# Residue Swaps in a Minibinder Against a Capsicum DUF674 Domain-Containing Protein

## Starting design

The target is a DUF674 domain-containing protein from Capsicum; the sequence shown may be one domain of it. The binder is a 63-residue minibinder. Every structure and every effect on binding reported here comes from computation, not from an experiment.

Target sequence: MTTTSDTKLSMKLLIDTNAGKLLFAEAEKDCVDFLFQILSLPAGTVMRLLKEKGMCGSLPNLYESVENLKDTYIQSNQCKDILLKPKKLMYVAPPVASGSAVPATKGFVKDVVTYMVTDDLAVKPMSTISCVALLNKFNVKDVGVLEELVVSFGMEEALELLKASLESKSVLTSVFRSHIKVEK

Starting binder sequence: QYYSFAEMIKPYLREIFLKLLERLLKMVDEAEEDDEDDEEIEEVREQIEAMIRDLREYMAEQQ

Co-folded model of the target and the binder:
């Protein structure tokens, strides 16, 4: 049976059902590669030039996540350079030399690693310490009220994510609002 | 030493990124109503249009 990588991206949300709040998401390589690929769009340039929405959104956190991610989690230095230096993309003749010639099919980050993605698009490797720190930050008093929810990420979710990433710090909440109960 | 934008996008994501680029282009078009002389806006429009053409070319080659 073909697995999840054939059709849709997915991630796992951790939700405090008592507060009706999203805490963070677990994501695998494919989702993280998608998120980082958003940095290759000139979205920040568009927002700067339009002067209407400013850079209050979450794209800076995504950019900083690439800067802060240890090189052991990145496929190559070329991947990091492409994401961090928003230069013109230029087509060059297909490389004939060996070595670093084929980055496109590998994506940006290592596989087999689970990543934490916060509501404002900060991305880092999952760790017990970072999870505990987030639970404390959200003042979670009872882990028994936490629920995991697997969500799919298709065309409509991607469009909402782009919009939310330019406008707010509550990106995953905006994208998956229908899955999250708000008790206020 | 740059690759095309479309080569960096996994084939199953190319349609999604095409729509993202089309959304950005629409935002640029709406903003130009107020500032037609901005050379940077025209440059970013041309960049987005080139990325869209690049993606469409690769998607046509897929099938």
């Amino acid at each position: 049976m073909t697995t999840t990588s054939d059709t849709k991206l997915s991630m796992k949300l951790l939700i405090d059902t008592n507060a009706g709040k999203l805490l963070f998401a677990e994501a695998e390589k494919d989702c993280v590669d998608f998120l980082f690929q958003i940095l290759s769009l000139p979205a920040g340039t568009v927002m700067r030039l339009l002067k209407e929405k400013g850079m209050c959104g979450s794209l800076p956190n995504l950019y900083e996540s690439v800067e802060n991610l240890k090189d052991t989690y990145i496929q190559s230095n070329q991947c990091k350079d492409i994401l961090l230096k928003p230069k013109k993309l230029m087509y060059v003749a297909p490389p004939v030399a060996s070595g670093s010639a084929v980055p496109a099919t590998k994506g940006f980050v290592k596989d087999v690693v689970t990543y934490m993605v916060t509501d404002d698009l900060a991305v880092k490797p999952m760790s017990t310490i970072s999870c505990v720190a987030l639970l404390n930050k959200f003042n979670v008093k009872d882990v028994g009220v936490l629920e995991e929810l697997v969500v799919s990420f298709g065309m409509e979710e991607a469009l909402e994510l782009l919009k939310a990433s330019l406008e707010s710090k509550s990106v995953l909440t905006s994208v998956f609002r229908s899955h999250i109960k708000v008790e206020k | 030493q740059y690759y095309s934008f479309a080569e960096m996008i996994k084939p199953y994501l190319r349609e999604i990124f095409l729509k993202l680029l089309e959304r950005l282009l629409k935002m640029v078009d709406e903003a130009e109503e107020d500032d037609e002389d901005d050379e940077e806006i025209e440059e970013v429009r041309e960049q987005i249009e080139a990325m869209i053409r690049d993606l469409r070319e690769y998607m046509a080659e897929q099938q």

The binder's first residues lie along the target strand around Met90 to Pro95. Its first helix crosses a greasy surface formed by target Phe34, Leu41, Leu159 and Leu162, with binder Leu13, Phe17, Leu20 and Leu24 facing it. Its second helix covers target Pro42 and Leu49. Two charge pairs flank these contacts: binder Lys10 with target Asp30 and Asp33, and binder Glu40 with target Arg48. In each round below, swaps are made on the current lead, which changes only when a variant is predicted to bind better.

## 1. K10A + Y12F

This pair is predicted to weaken binding greatly, so the starting design remains the current lead. Lys10, in the loop before helix 1, forms salt bridges with target Asp30 and Asp33; Ala10 only grazes Ala104. Phe12 actually gains contact with target Thr7, Leu9 and Asp30. The lost charge pairing may contribute, but the contacts do not explain so large a drop or separate the two swaps.

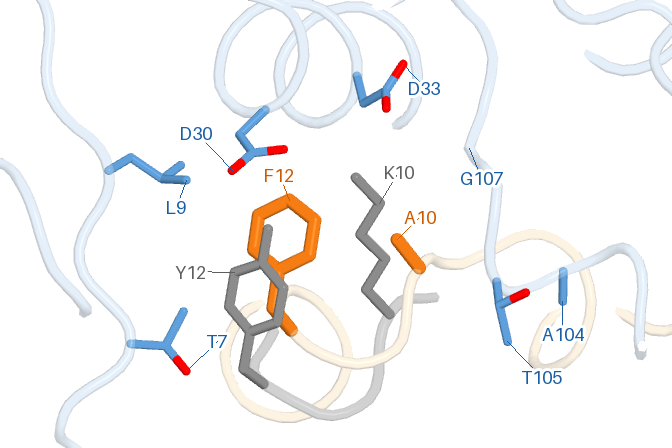
Close-up of K10A and Y12F, with old side chains gray, new ones orange and target residues blue, including Asp30, Asp33, Thr7 and Leu9. Throughout, dashed lines are the polar contacts of just the one model drawn; only those that persist from model to model count as bonds in the text.

## 2. K10F + L21F + V28I + E40D

The four swaps together make a much poorer predicted binder, and the current lead stands. Before them, Lys10 pairs with target Asp30 and Asp33, Leu21 meets Leu41, Val28 meets Val46, and Glu40 pairs with Arg48 while resting on Leu49. Afterward the model finds no reliable placement for the binder, so there are no new contacts to compare and no single swap can be blamed.

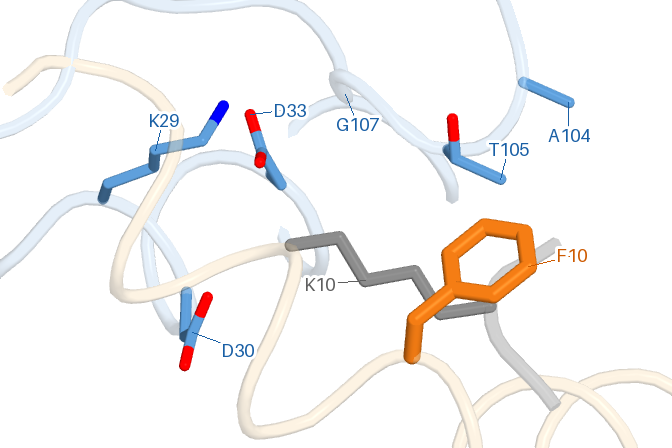
Close-up of K10F, laid onto the earlier design's pose, with target Asp30, Asp33 and Ala104 among the residues drawn.

## 3. S4T + R23G

Predicted affinity is lower, and the current lead is unchanged. Ser4, in the first strand, makes only light contact with target Met90 and Tyr91, and Thr4 keeps just the Met90 part. Arg23, in helix 1, lies against target Leu159, whereas Gly23 has no steady contact. Glycine is also flexible and tends to destabilize helices, a possible reason for the loss, though S4T may share in it.

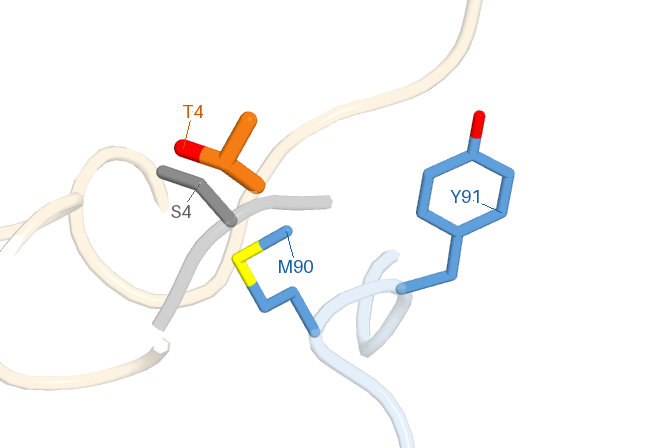
Close-up of S4T, with target Met90 and Tyr91 drawn.

## 4. Q47E + M51K

The pair is predicted to strengthen binding and becomes the current lead, so both swaps carry forward. In helix 2, Gln47 touches target Pro42; Glu47 keeps that contact and adds Lys88. Met51 sits on Leu41 and Pro42, while Lys51 instead hydrogen-bonds to the backbone of target Ser40 and Lys87 and rests against Lys88. A likely reason is that polar, charged side chains suit this more polar edge, but the two contributions cannot be separated.

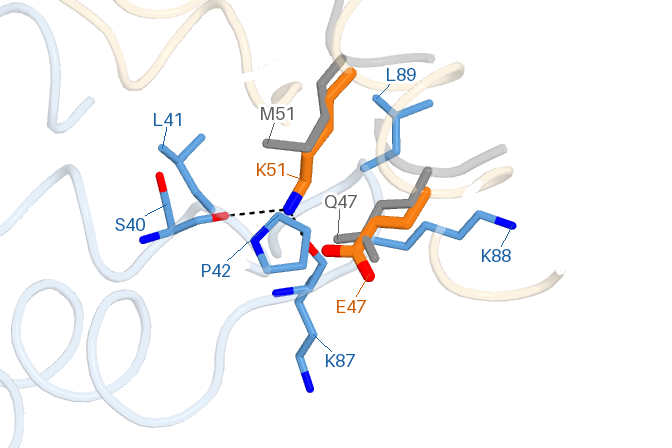
Close-up of Q47E and M51K, with target Ser40, Pro42, Lys87 and Lys88 among the residues drawn.

## 5. Y2L + L20M

This variant is a better predicted binder and takes over as the current lead. Leu2, in the first strand, keeps the contacts Tyr2 has with target Met90 and Val92. In helix 1, Met20 holds on to Leu41, Ala158 and Leu162, gains Phe34 and gives up Leu159. Nearby, binder Lys19 picks up Leu159. Methionine's long, flexible, nonpolar side chain may suit this greasy groove, although Y2L could also contribute.

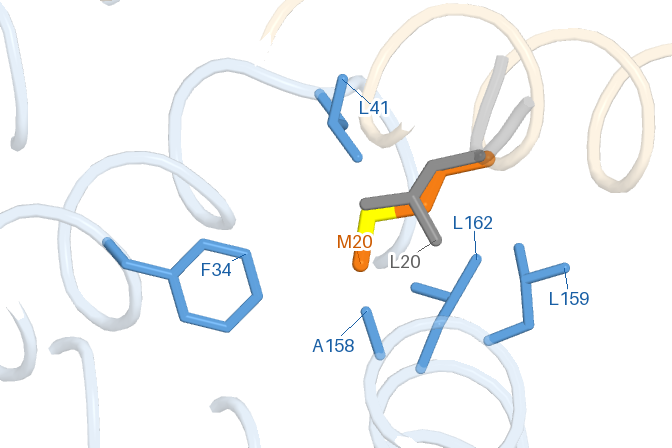
Close-up of L20M, with target Phe34, Leu41, Ala158, Leu159 and Leu162 drawn.

## 6. S4F + K51Y

Binding is predicted to be far weaker, and the current lead holds. Phe4 grazes a longer stretch of the target strand than Ser4 does, without firm contact. Tyr51 meets target Pro42 and Met90 and still hydrogen-bonds to the backbone of Lys87, but the bond to Ser40 and the contact with Lys88 disappear. Losing lysine's charge and reach may hurt; even so, the contacts do not account for the size of the drop.

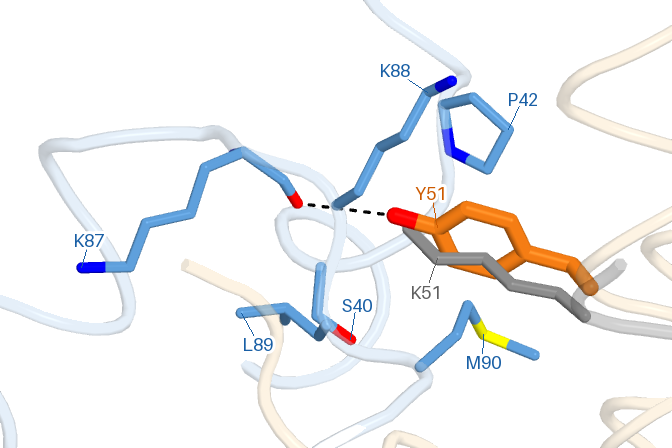
Close-up of K51Y, with target Ser40, Pro42, Lys87, Lys88 and Met90 among the residues drawn.

## 7. L13W + D29E + A31L + Y58V

Together these swaps are predicted to strengthen binding, and all four enter the current lead. All but Y58V lie in helix 1. Trp13 keeps Leu13's contacts with target Leu9 and Phe34 and adds Asp33. Leu31 reaches Leu49, Leu50 and Lys53, where Ala31 meets only Leu50. Positions 29 and 58 have no steady target contact before or after. The larger nonpolar surface at 13 and 31 is the likeliest reason, though the four are not tested apart.

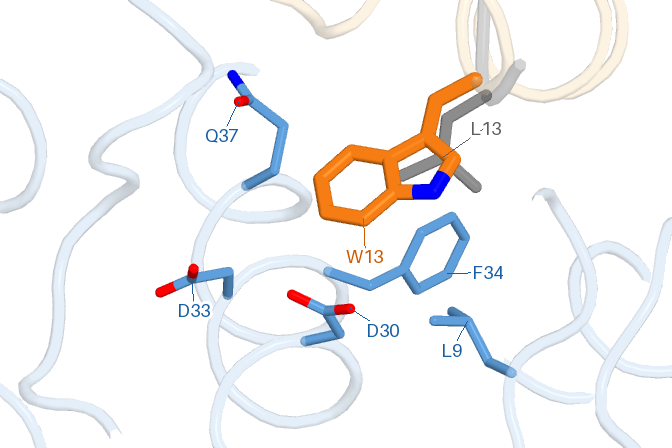
Close-up of L13W, with target Leu9, Asp33 and Phe34 among the residues drawn.

## 8. M8A + I9V + M20R + I48A

The result is a much poorer predicted binder, so the current lead is kept. Met8 touches target Tyr91, Ala93 and Pro103; Ile9 touches Gln37; Met20 sits among Phe34, Ile38, Leu41, Ala158 and Leu162; Ile48 covers Pro42. With the swaps, the predicted placement becomes unreliable. Arg20 would put a positive charge into a greasy groove, a plausible cause, but three other contacts are trimmed at the same time.

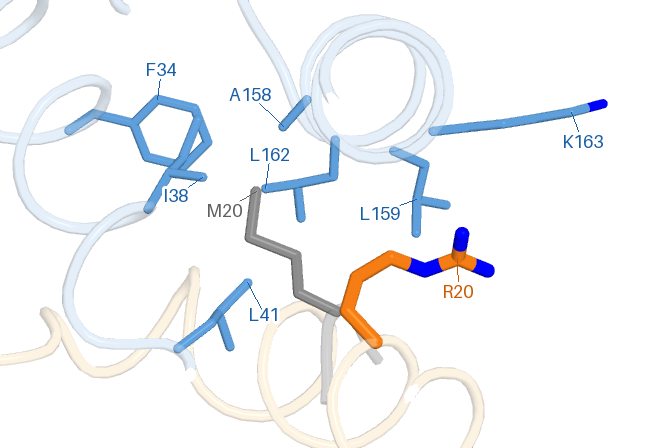
Close-up of M20R, with target Phe34, Ile38, Leu41, Ala158 and Leu162 among the residues drawn.

## 9. F5M + E7A + L31Y + I48V

Predicted affinity is much lower, and the current lead does not change. Phe5 touches target Ser40, Leu41 and Leu89 and has a backbone hydrogen bond with Leu89. Met5 keeps only Ser40 from that set, turning to Ile82 and Met90. The backbone bonds of binder Gln1 and Tyr3 also shift by one target residue. Tyr31 loses Leu50, Ala7 makes only light contact, and Val48 still covers Pro42. Losing the aromatic ring at position 5 may disturb this segment, but the swaps are not separated.

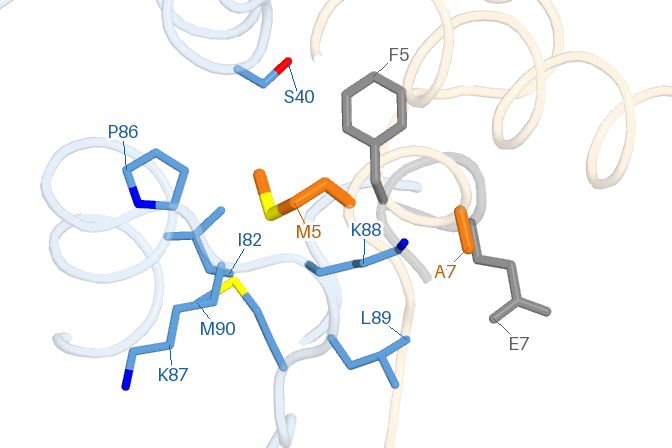
Close-up of F5M and E7A, with target Ser40, Ile82, Leu89 and Met90 among the residues drawn.

## 10. L2I + R14A

This variant is predicted to bind less well than the current lead, which stays in place. Leu2 rests on target Met90, while Ile2 only skims Met90 and Tyr91. Arg14 has just a light touch on Val102, and Ala14 has no steady contact. Isoleucine is as greasy as leucine but differently branched, so a poorer fit at position 2 is possible; R14A cannot be excluded.

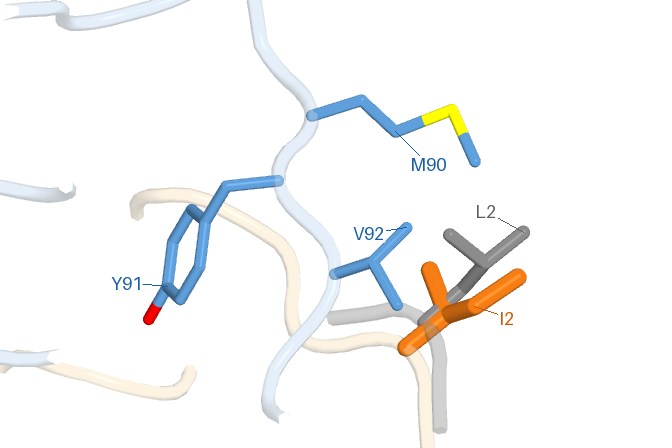
Close-up of L2I, with target Met90, Tyr91 and Val92 drawn.

## 11. F17M + V28L

The two swaps are predicted to weaken binding severely, leaving the current lead as it was. Phe17, in helix 1, sits among target Phe34, Gln37, Ile38 and Leu41, whereas Val28 makes only slight contact with Val46. The variant has no dependable predicted placement. Losing the aromatic ring at position 17 is the more plausible cause, since that residue has far more contact to lose, but V28L is not ruled out.

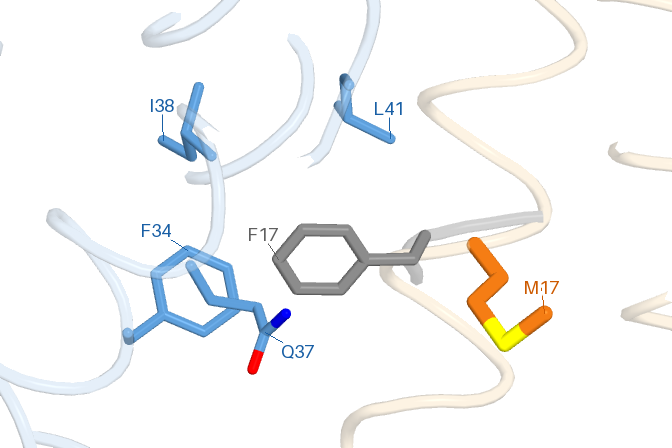
Close-up of F17M, laid onto the earlier design's pose, with target Phe34, Gln37, Ile38 and Leu41 drawn.

## 12. E7D + M8I

Predicted affinity is essentially level, and the current lead is retained. Glu7, in the loop, lightly touches target Val102 and Pro103; Asp7 lightly touches Ala104 instead. Ile8 keeps Met8's contacts with Tyr91 and Pro103 but loses Ala93. Both swaps preserve the character of the side chain, negative at 7 and nonpolar at 8, which fits the small effect.

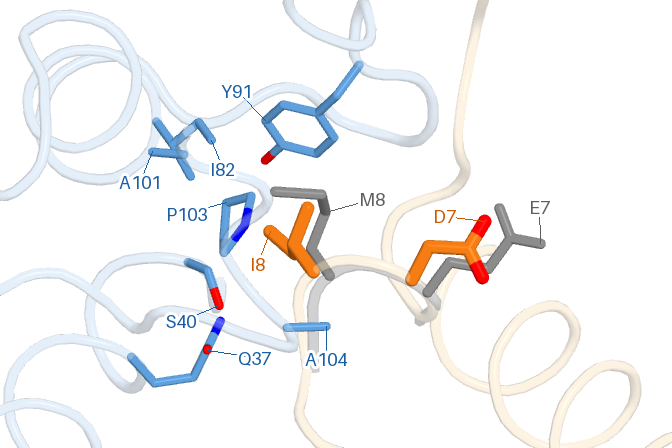
Close-up of E7D and M8I, with target Tyr91, Pro103 and Ala104 among the residues drawn.

## 13. K10P + R23E

This pair is about as good a predicted binder as the current lead, which is not replaced. Lys10 pairs with target Asp30 and rests on Ala104; Pro10 keeps only Ala104. Arg23 lies on Leu159, while Glu23 moves to Lys163. The new proximity of opposite charges at Lys163 may offset the salt bridge lost at Asp30, but the pair does not show whether either swap is neutral alone.

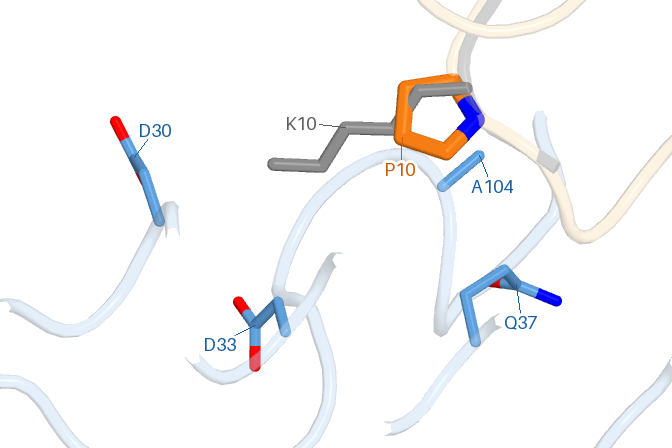
Close-up of K10P, with target Asp30, Asp33, Gln37 and Ala104 drawn.

## 14. M8R + D34Y

The variant is a poorer predicted binder, and the current lead remains. Met8 touches target Tyr91, Ala93 and Pro103; Arg8 leaves all three for Ile82. Asp34, late in helix 1, forms a salt bridge with target Lys53, and Tyr34 has no steady contact. Backbone hydrogen bonds from binder Gln1 and Phe5 are lost too. A charged arginine in place of a nonpolar side chain is a reasonable suspect, with D34Y a possible contributor.

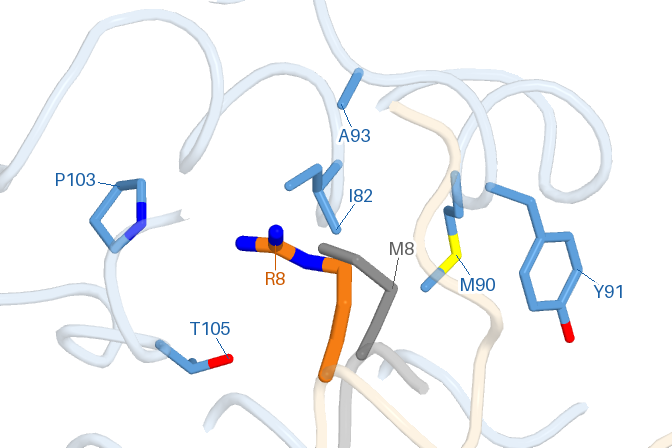
Close-up of M8R, with target Ile82, Tyr91, Ala93 and Pro103 among the residues drawn.

## 15. E7Q + R23A

Almost no change in binding is predicted, so the current lead carries on. Gln7 trades Glu7's light touch on target Val102 and Pro103 for one on Ala104. Ala23 gives up Arg23's contact with Leu159 and makes no steady replacement. Both original side chains have little contact to lose, which may be why the pair matters so little.

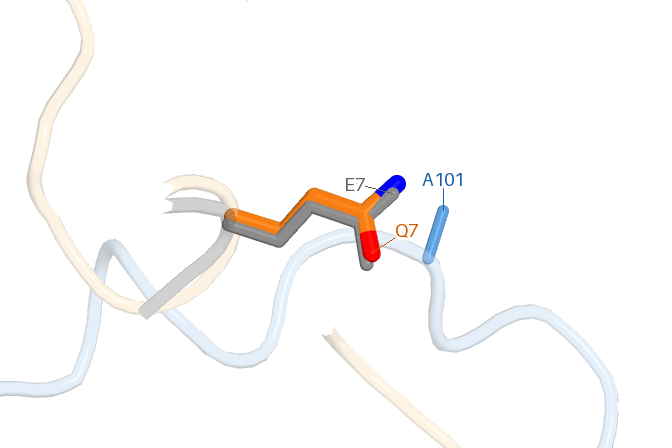
Close-up of E7Q, with target Ala101 drawn.

## 16. E7R + I16K + F17L + L31F

Binding is predicted to be much weaker, and the current lead survives. Ile16 touches target Phe34 and Met155, Phe17 sits among Phe34, Gln37, Ile38 and Leu41, and Leu31 spans Leu49, Leu50 and Lys53; Glu7 makes only light contact. The swapped design has no trustworthy predicted placement. Charge at 16 and a lost ring at 17 both fall on the greasy face of helix 1, a likely reason, though their shares are unknown.

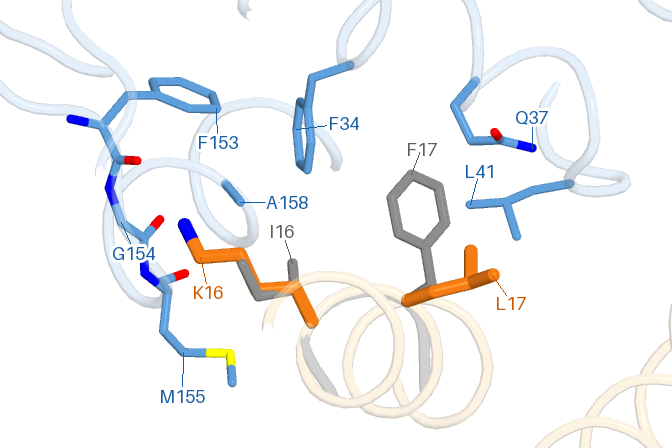
Close-up of I16K and F17L, laid onto the earlier design's pose, with target Phe34, Leu41, Met155 and Ala158 among the residues drawn.

## 17. F5W + R23D + E40W + E47F

Predicted affinity is lower, and the current lead is not displaced. Trp5 keeps target Leu41 and Leu89 and gains a hydrogen bond to Ser40. Asp23 only brushes Leu159. Trp40 loses Glu40's salt bridge with Arg48, and Phe47 exchanges Lys88 for Lys87 and Leu89. Binder Lys51 also loses its bond to Ser40. Removing two negative charges near positive target residues may outweigh the gains, but no swap is isolated.

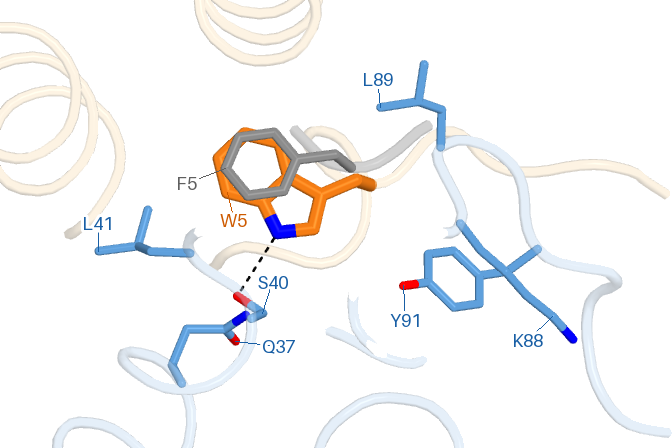
Close-up of F5W, with target Ser40, Leu41 and Leu89 among the residues drawn.

## 18. D34E + A50M

The pair is predicted to bind about as well as the current lead, which stands. Glu34 keeps the negative charge of Asp34 but loses the salt bridge with target Lys53. Met50, in helix 2, touches Leu89 just as Ala50 does. The contacts offer no clear gain to set against the lost salt bridge, so that bridge may add little here.

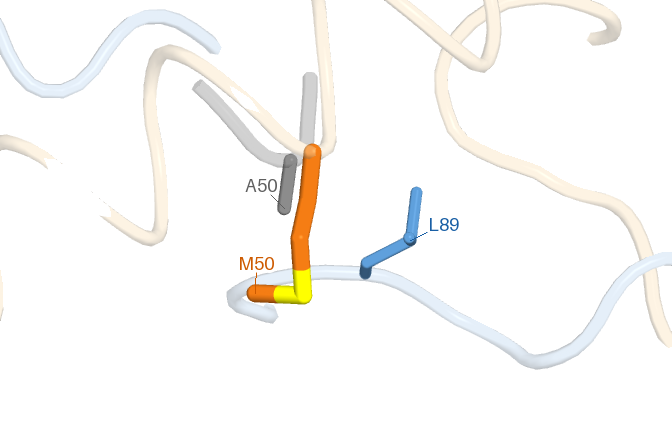
Close-up of A50M, with target Leu89 drawn.

## Final design

The best design overall is the one reached in round 7. It differs from the start by Y2L + L13W + L20M + D29E + A31L + Q47E + M51K + Y58V, and its predicted affinity is far higher than that of the starting design.

Final binder sequence: QLYSFAEMIKPYWREIFLKMLERLLKMVEELEEDDEDDEEIEEVREEIEAKIRDLREVMAEQQ

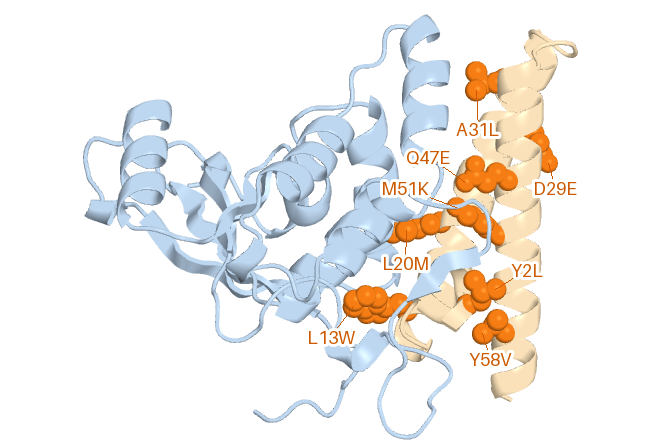
The whole final complex, with the target pale blue, the binder pale orange and the side chains that differ from the start shown as orange spheres.

## What this target wants from a binder

The predictions favor a nonpolar face on helix 1. Position 17 appears to need phenylalanine: both variants without it, one with methionine and one with leucine, lose a reliable placement, though always alongside other swaps. Methionine at 20, tryptophan at 13 and leucine at 31 all belong to improved sets, and isoleucine at 16 complements target Phe34 and Met155. Charge at 16 or 20 is best avoided.

In the first segment, leucine at 2 and phenylalanine at 5 look like sound choices. Position 8 accepts methionine or isoleucine, while arginine there accompanies weaker predicted binding.

Helix 2 meets a more polar edge. Lysine at 51 can reach the backbone of target Ser40 and Lys87, and glutamate suits 47, near Lys88, and 40, opposite Arg48. Aromatic replacements at these three positions appear only in weaker variants.

Other positions seem more forgiving. Aspartate or glutamine at 7, alanine or glutamate at 23, glutamate at 34 and methionine at 50 all occur in pairs with little predicted effect. Lysine at 10 offers a salt bridge, yet proline is tolerated alongside R23E, so that bridge is helpful at most, not clearly essential. Because nearly every lesson comes from combined swaps, single-residue tests would be the best way to sharpen them.